User: The target is the MTTase N-terminal domain of tRNA-2-methylthio-N(6)-dimethylallyladenosine synthase from Chlorobium chlorochromatii.

Target sequence: DAFYIHTFGCQMNQADSGIMTAILQNEGYVAASNEADAGIVLLNTCAVREHATERVGHLLQHLHGRKKRSKGRLLVGVTGCIPQYEREVLFKNYPVVDFLAGPDTYRSLPLLIKQVQQ

Starting nanobody, numbered sequentially: EVQLVESGGGLVQPGGSLRLSCAASGFTSSNYVMAWFRQAPGKEREGVSGILAGSPVTYYADSVKGRFTISSDNAKNTVYLQMNSLRPEDTAVYYCARTDGRIYLDLAPDAYDYWGKGTLVTVSS

In silico complex, binder last:
Amino acid sequence: DAFYIHTFGCQMNQADSGIMTAILQNEGYVAASNEADAGIVLLNTCAVREHATERVGHLLQHLHGRKKRSKGRLLVGVTGCIPQYEREVLFKNYPVVDFLAGPDTYRSLPLLIKQVQQ
Amino acid sequence: EVQLVESGGGLVQPGGSLRLSCAASGFTSSNYVMAWFRQAPGKEREGVSGILAGSPVTYYADSVKGRFTISSDNAKNTVYLQMNSLRPEDTAVYYCARTDGRIYLDLAPDAYDYWGKGTLVTVSS
């Protein structure tokens, strides 16, 4: 299965995306060179910045269309330090989102992805 | 009526073990996360461990990894926390928490919708 990580924000988020990439690759997932080729898309965001939230929303709308065209085969997760208000907004307004995962849980991502795909 | 009831707390010496239980009733959701949190006097509530119910997906705070094991028994609607190699800094009221039908893996307490009343664990010589 191929994955792609959209990374929003600072150098800490870039480092976390590297960690998640290594975790997934160690479990046999393949990093896609572009998002269109991935069946697993992660949005790594720290929604403390207002403009990152708008970019995340636009991307989620795009992924919603992709998921509908693929008849639900696309898996979408949002990772990072997301305040509670924005988490509830994400689940309420963006049904494309299959799960959320905080930074202390990234080592569980391979099993989580496998569980959600079933 | 939804309820989460913790049990198994008590007094134990350093290096000892305890097993906490959280019995859930009144819930109808099929996809949910159960987690254990703890709060020591004068400190903020902190995440300990969580499990996506009915699956092998578990996670742990660094401070307890290797010493604590979370598990579930879906037939009994119960989640367990096996605590080994206990230390005085593990002394706290331990709370069971549950999400409202959403898959949300996090150690942050505001991620959880339902809470038990807690069970006291004291680790003292």

Expert: All structures and binding effects here come from computer predictions, not laboratory measurements.

User: The binder's Tyr59, in CDR2, rests against target Thr105. Its Tyr104, in CDR3, hydrogen-bonds to target Arg87 and contacts Leu100. Evaluate Tyr59Asp + Tyr104His: better binder, worse binder, or equivalent?

Expert: A much worse binder, by prediction. The model cannot place this mutant confidently. Losing either tyrosine's broad ring could be responsible, and the paired swaps don't reveal which.

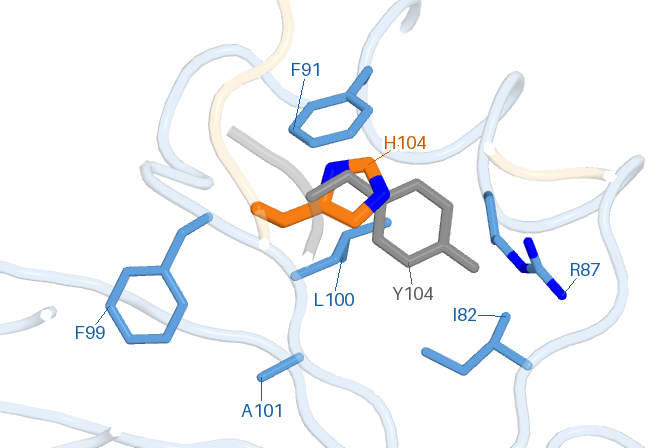
Tyr104His on the parent's pose near target Arg87, Phe91 and Leu100, with the old side chain gray, the new one orange and target residues blue. These views use one predicted model apiece and draw its polar contacts as dashes; only those that persist from model to model count as bonds in the text.

User: How would Tyr104Val alone, giving up that hydrogen bond to Arg87, change the interaction?

Expert: It is predicted to strengthen it. Valine sits against target Phe91 and Leu100, and binder Asp106 gains a salt bridge with target Arg87. A compact nonpolar side chain probably suits this greasy patch better. This mutant becomes the parent, the design that further swaps build on.

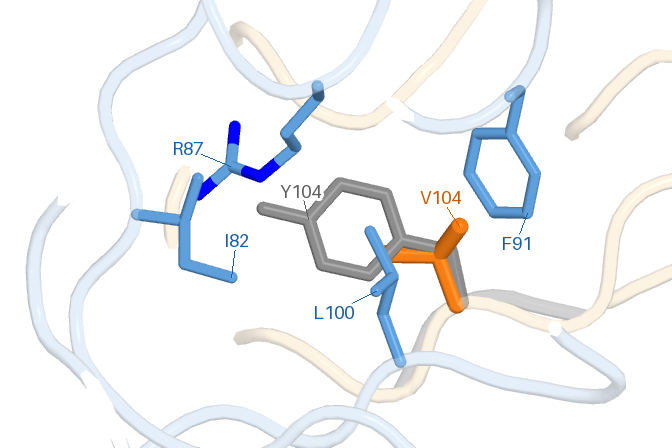
Tyr104Val with target Arg87, Phe91 and Leu100.

User: In CDR3, binder Asp110 contacts target Gln84 and forms a salt bridge with Arg87. Is Tyr59His + Asp110Phe, which also replaces the ring against target Thr105, likely to strengthen binding?

Expert: No, the prediction is far weaker. His59 touches target Thr105 and hydrogen-bonds to Asp104, while Phe110 lies against target Gln84, Arg87 and Glu88. However, the salt bridge disappears, as does a backbone hydrogen bond from binder Leu105 to target Thr105. Those losses may outweigh the gains, though neither swap can be singled out.

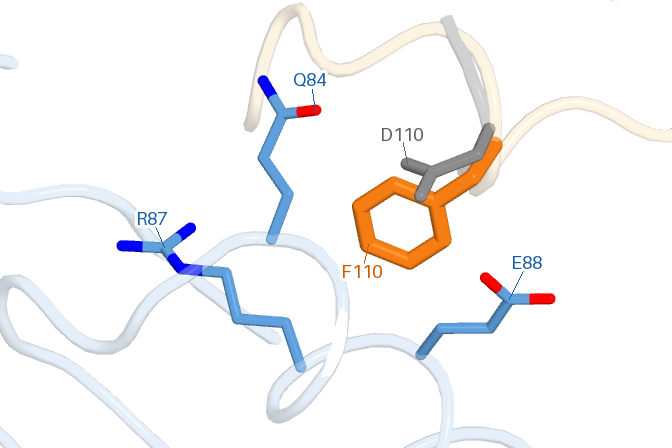
Asp110Phe with target Gln84, Arg87 and Glu88, the parent overlaid on the mutant's pose.

User: The binder's Thr99 and Asp113, both in CDR3, make no consistent contact with the target. How does Thr99Ile + Asp113Glu rate: better, worse, or equivalent?

Expert: Better, in the model. Ile99 only grazes target Arg87, and Glu113 lies near the like-charged target Glu88, which hardly explains a gain. But binder Val104 now also contacts Arg87, and the backbone of binder Ala111 hydrogen-bonds to it, so the pair may help CDR3 settle. Both swaps carry forward.

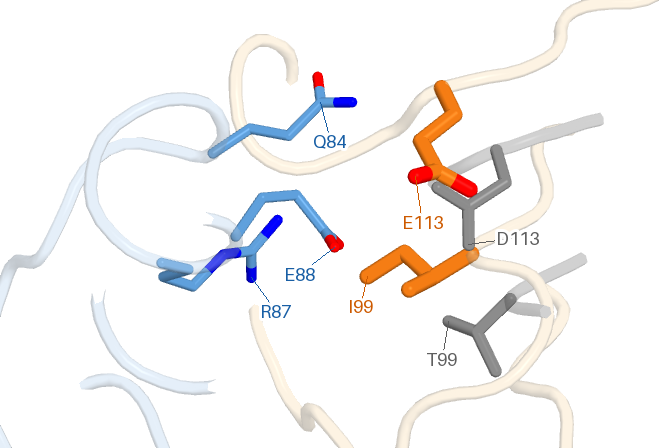
Thr99Ile + Asp113Glu with target Gln84, Arg87 and Glu88.

User: Binder Tyr112, in CDR3, just brushes target Gln84 and Arg87. What would Tyr112Gly do to the interaction?

Expert: It is expected to weaken it greatly, and no reliable pose emerges. Such light contacts can't account for that. The tyrosine may brace CDR3 from within, whereas glycine removes the ring and loosens the backbone.

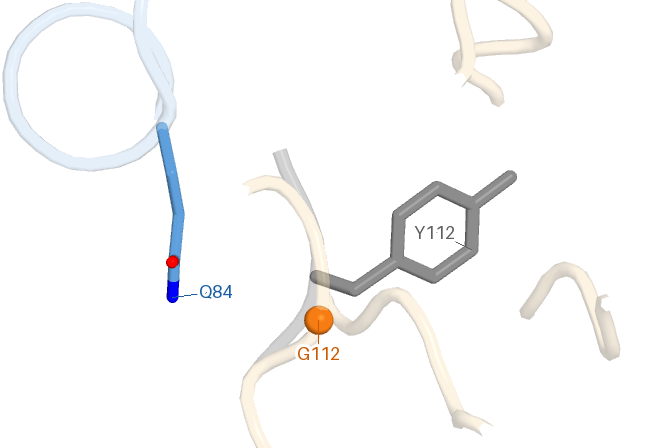
Tyr112Gly on the parent's pose near target Gln84.

User: Binder Val104 nestles among target Arg87, Phe91 and Leu100. Is Val104Ile likely to strengthen binding?

Expert: No, it is predicted to be about neutral. Isoleucine touches the same residues, though binder Ala111 loses its hydrogen bond to Arg87. The patch seems to accept either branched nonpolar side chain, with no reward for the extra carbon. The parent keeps valine.

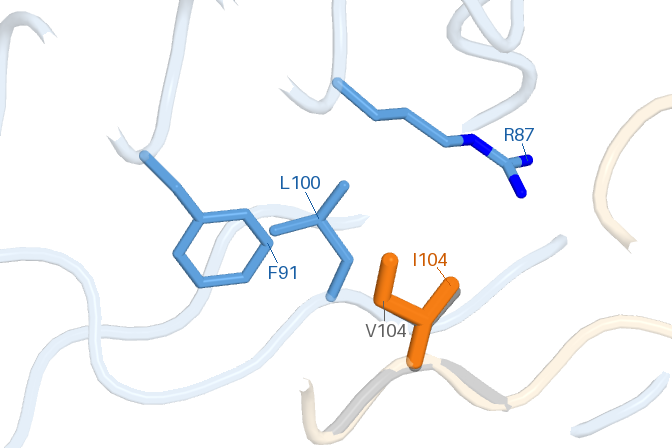
Val104Ile with target Arg87, Phe91 and Leu100.

User: Binder Tyr59 still lies against target Thr105. Evaluate Tyr59Arg: better, worse, or equivalent?

Expert: Far worse, according to the prediction, with no dependable pose. A flexible, charged chain probably can't reproduce the flat surface that tyrosine presents to this target loop.

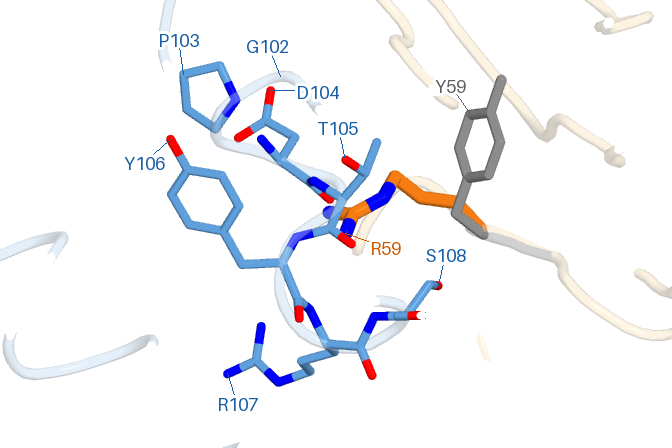
Tyr59Arg on the parent's pose near target Asp104, Thr105, Arg107 and Ser108.

User: How would Tyr59Asn, putting a small neutral residue at that Thr105 contact, change the interaction?

Expert: It would weaken it sharply, the model suggests, again leaving the binder's position uncertain. Charge alone therefore seems not to be the problem. Asparagine may simply cover too little of the loop.

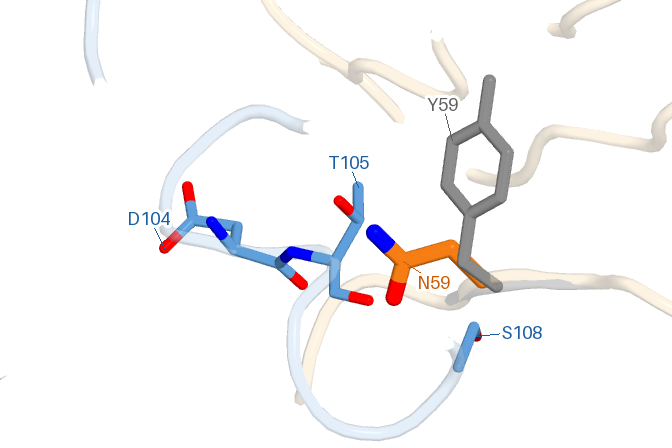
Tyr59Asn on the parent's pose near target Asp104, Thr105 and Ser108.

User: In CDR2, binder Val57 leans on target Leu111, Leu112 and Gln115, while binder Tyr112 skims Gln84 and Arg87. Is Val57Ile + Tyr112Trp likely to strengthen binding?

Expert: No, predicted binding is much weaker. Ile57 keeps the same partners on the target helix, and Trp112 makes no lasting contact. The larger ring might disturb CDR3, or isoleucine might crowd the helix, but the contacts don't settle it.

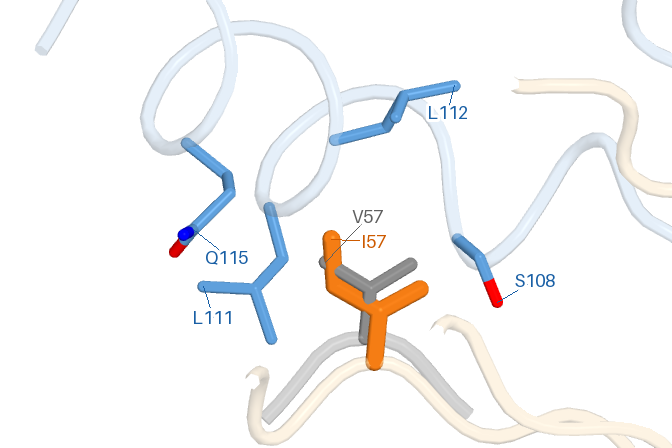
Val57Ile with target Leu111, Leu112 and Gln115.

User: Binder Asp106, in CDR3, now only lightly touches target Arg87, Gly102 and Thr105. Is Asp106Ser better, worse, or equivalent?

Expert: Better, as modelled. Serine keeps just a faint contact with Thr105, so no new bond explains the gain. With the earlier salt bridge already gone, shedding a poorly paired charge at the interface may help. This mutant is the new parent.

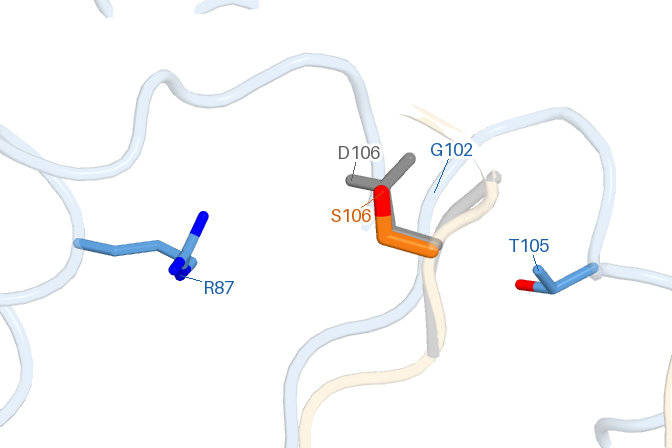
Asp106Ser with target Arg87, Gly102 and Thr105.

User: In this parent, binder Tyr59 still meets target Thr105. How would Tyr59Asn affect the interaction here?

Expert: The predicted interaction is again far weaker, with no trustworthy pose. Ser106 apparently does nothing to make up for the missing ring.

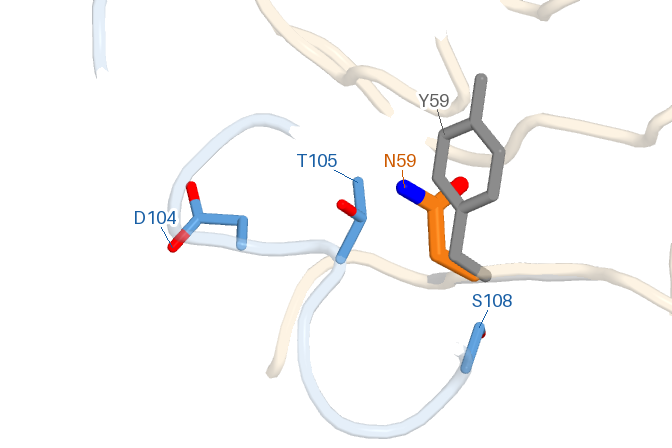
Tyr59Asn on the parent's pose beside target Asp104, Thr105 and Ser108.

User: Binder Arg102, in CDR3, lies against target Phe91. Is Arg102Asp likely to strengthen binding?

Expert: No, it is expected to weaken it severely, and the model finds no convincing arrangement. Arginine's long chain and flat, positive tip suit an aromatic ring. Short, negative aspartate probably offers neither the reach nor the chemistry.

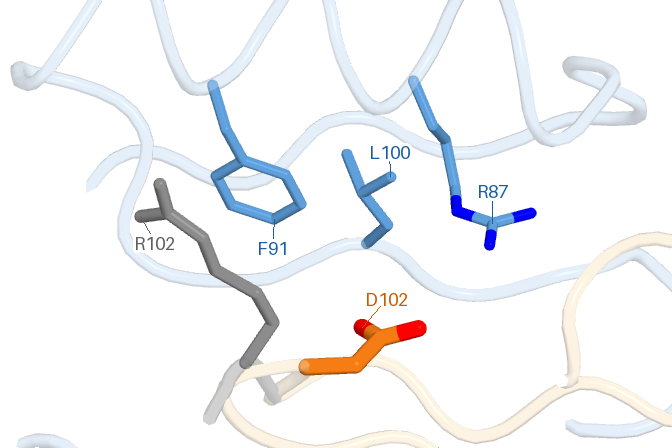
Arg102Asp on the parent's pose near target Arg87, Phe91 and Leu100.

User: Binder Glu113 now makes only glancing contact with target Gln84. Evaluate Glu113Arg: better, worse, or equivalent?

Expert: Equivalent, by prediction. Arginine grazes Gln84 too. Since reversing the charge changes little, this position probably sits at the solvent-exposed edge of the interface. Glu113 stays.

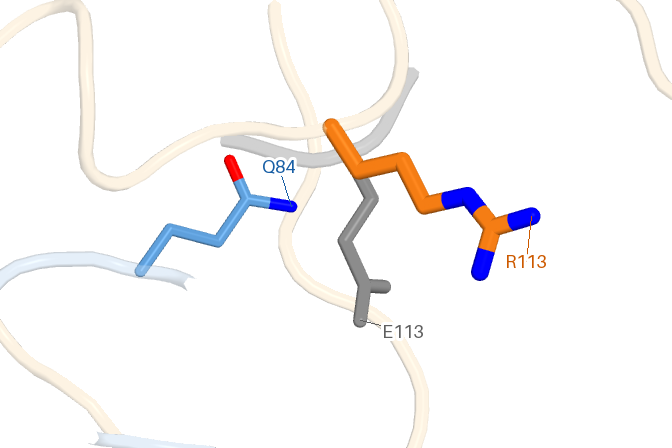
Glu113Arg with target Gln84.

User: How would Tyr59Gln, a longer amide than asparagine in place of the ring on target Thr105, change the interaction?

Expert: It would weaken it greatly in the model, which cannot settle on a pose. Extra length doesn't seem to replace tyrosine's broad aromatic face.

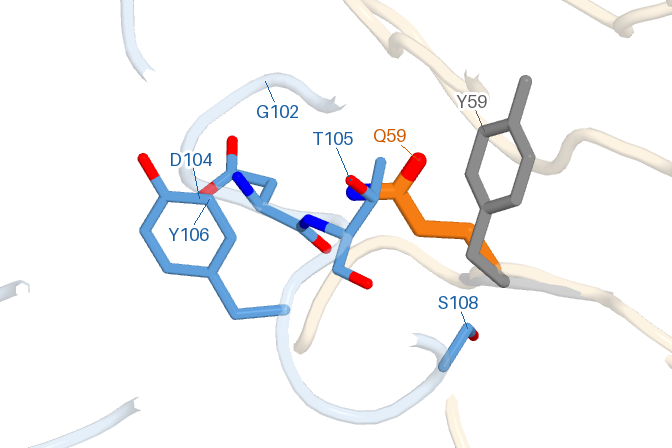
Tyr59Gln on the parent's pose near target Asp104, Thr105 and Ser108.

User: Binder Arg102 contacts target Phe91, and binder Asp110 now just brushes target Gln84. Is Arg102Trp + Asp110Asn likely to strengthen binding?

Expert: No, the computed result is far weaker, without a credible pose. Tryptophan may be too bulky and rigid to take arginine's place, but losing the charge on Asp110 could also matter.

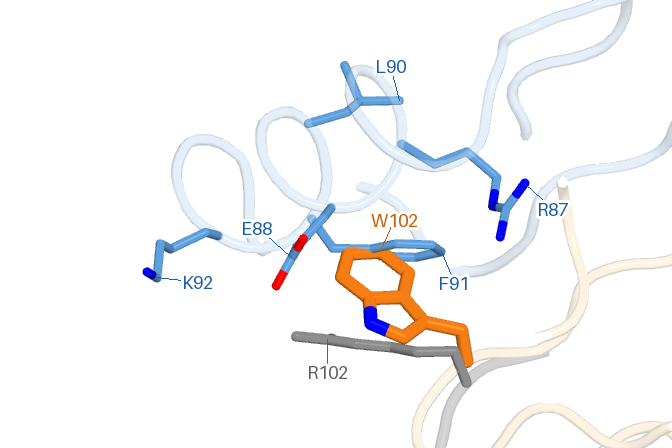
Arg102Trp on the parent's pose near target Arg87, Glu88 and Phe91.

User: Which design comes out best overall?

Expert: The one carrying Thr99Ile + Tyr104Val + Asp106Ser + Asp113Glu. It is predicted to bind far better than the starting nanobody, with a confidently modelled interface.

Final sequence: EVQLVESGGGLVQPGGSLRLSCAASGFTSSNYVMAWFRQAPGKEREGVSGILAGSPVTYYADSVKGRFTISSDNAKNTVYLQMNSLRPEDTAVYYCARIDGRIVLSLAPDAYEYWGKGTLVTVSS

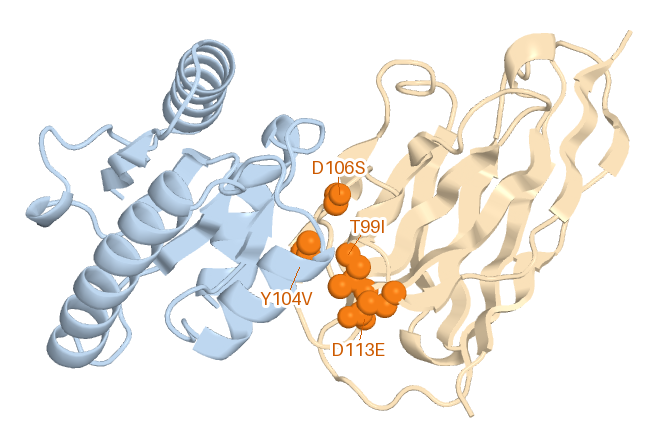
The whole final complex, with the target pale blue, the binder pale orange and the side chains that differ from the start as orange spheres.

User: What does this target want from a binder?

Expert: The predictions favor a CDR3 that pairs with the edge of a target strand. The backbones of binder Ile103 and Leu105 hydrogen-bond to target Leu100, and Leu105 also bonds to Gly102. Nonpolar side chains surround that pairing: binder Ile103 on target Phe99, binder Leu105 on target Thr105 and Leu112, and binder Leu107 on target Asp104. Binder position 104 does best with valine or isoleucine against target Arg87, Phe91 and Leu100. Nearby, binder Arg102 covers Phe91, and the backbone of binder Ala111 holds Arg87.

In CDR2, the predictions favor Tyr59 against target Thr105. Binder Val57 rests on the target helix bearing Leu111, Leu112 and Gln115, and the backbone of binder Thr58 bonds to target Ser108.

Elsewhere on the binder, they prefer serine to aspartate at 106 and accept either charge at 113. Ile99 is supported only as part of a pair with Glu113. They argue against charged or amide side chains at 59, aspartate at 102 and glycine at 112, where tyrosine seems to matter despite hardly touching the target. His59, Ile57, Trp102, Trp112, His104 and replacements for Asp110 fare badly only in combinations, so their individual effects remain uncertain.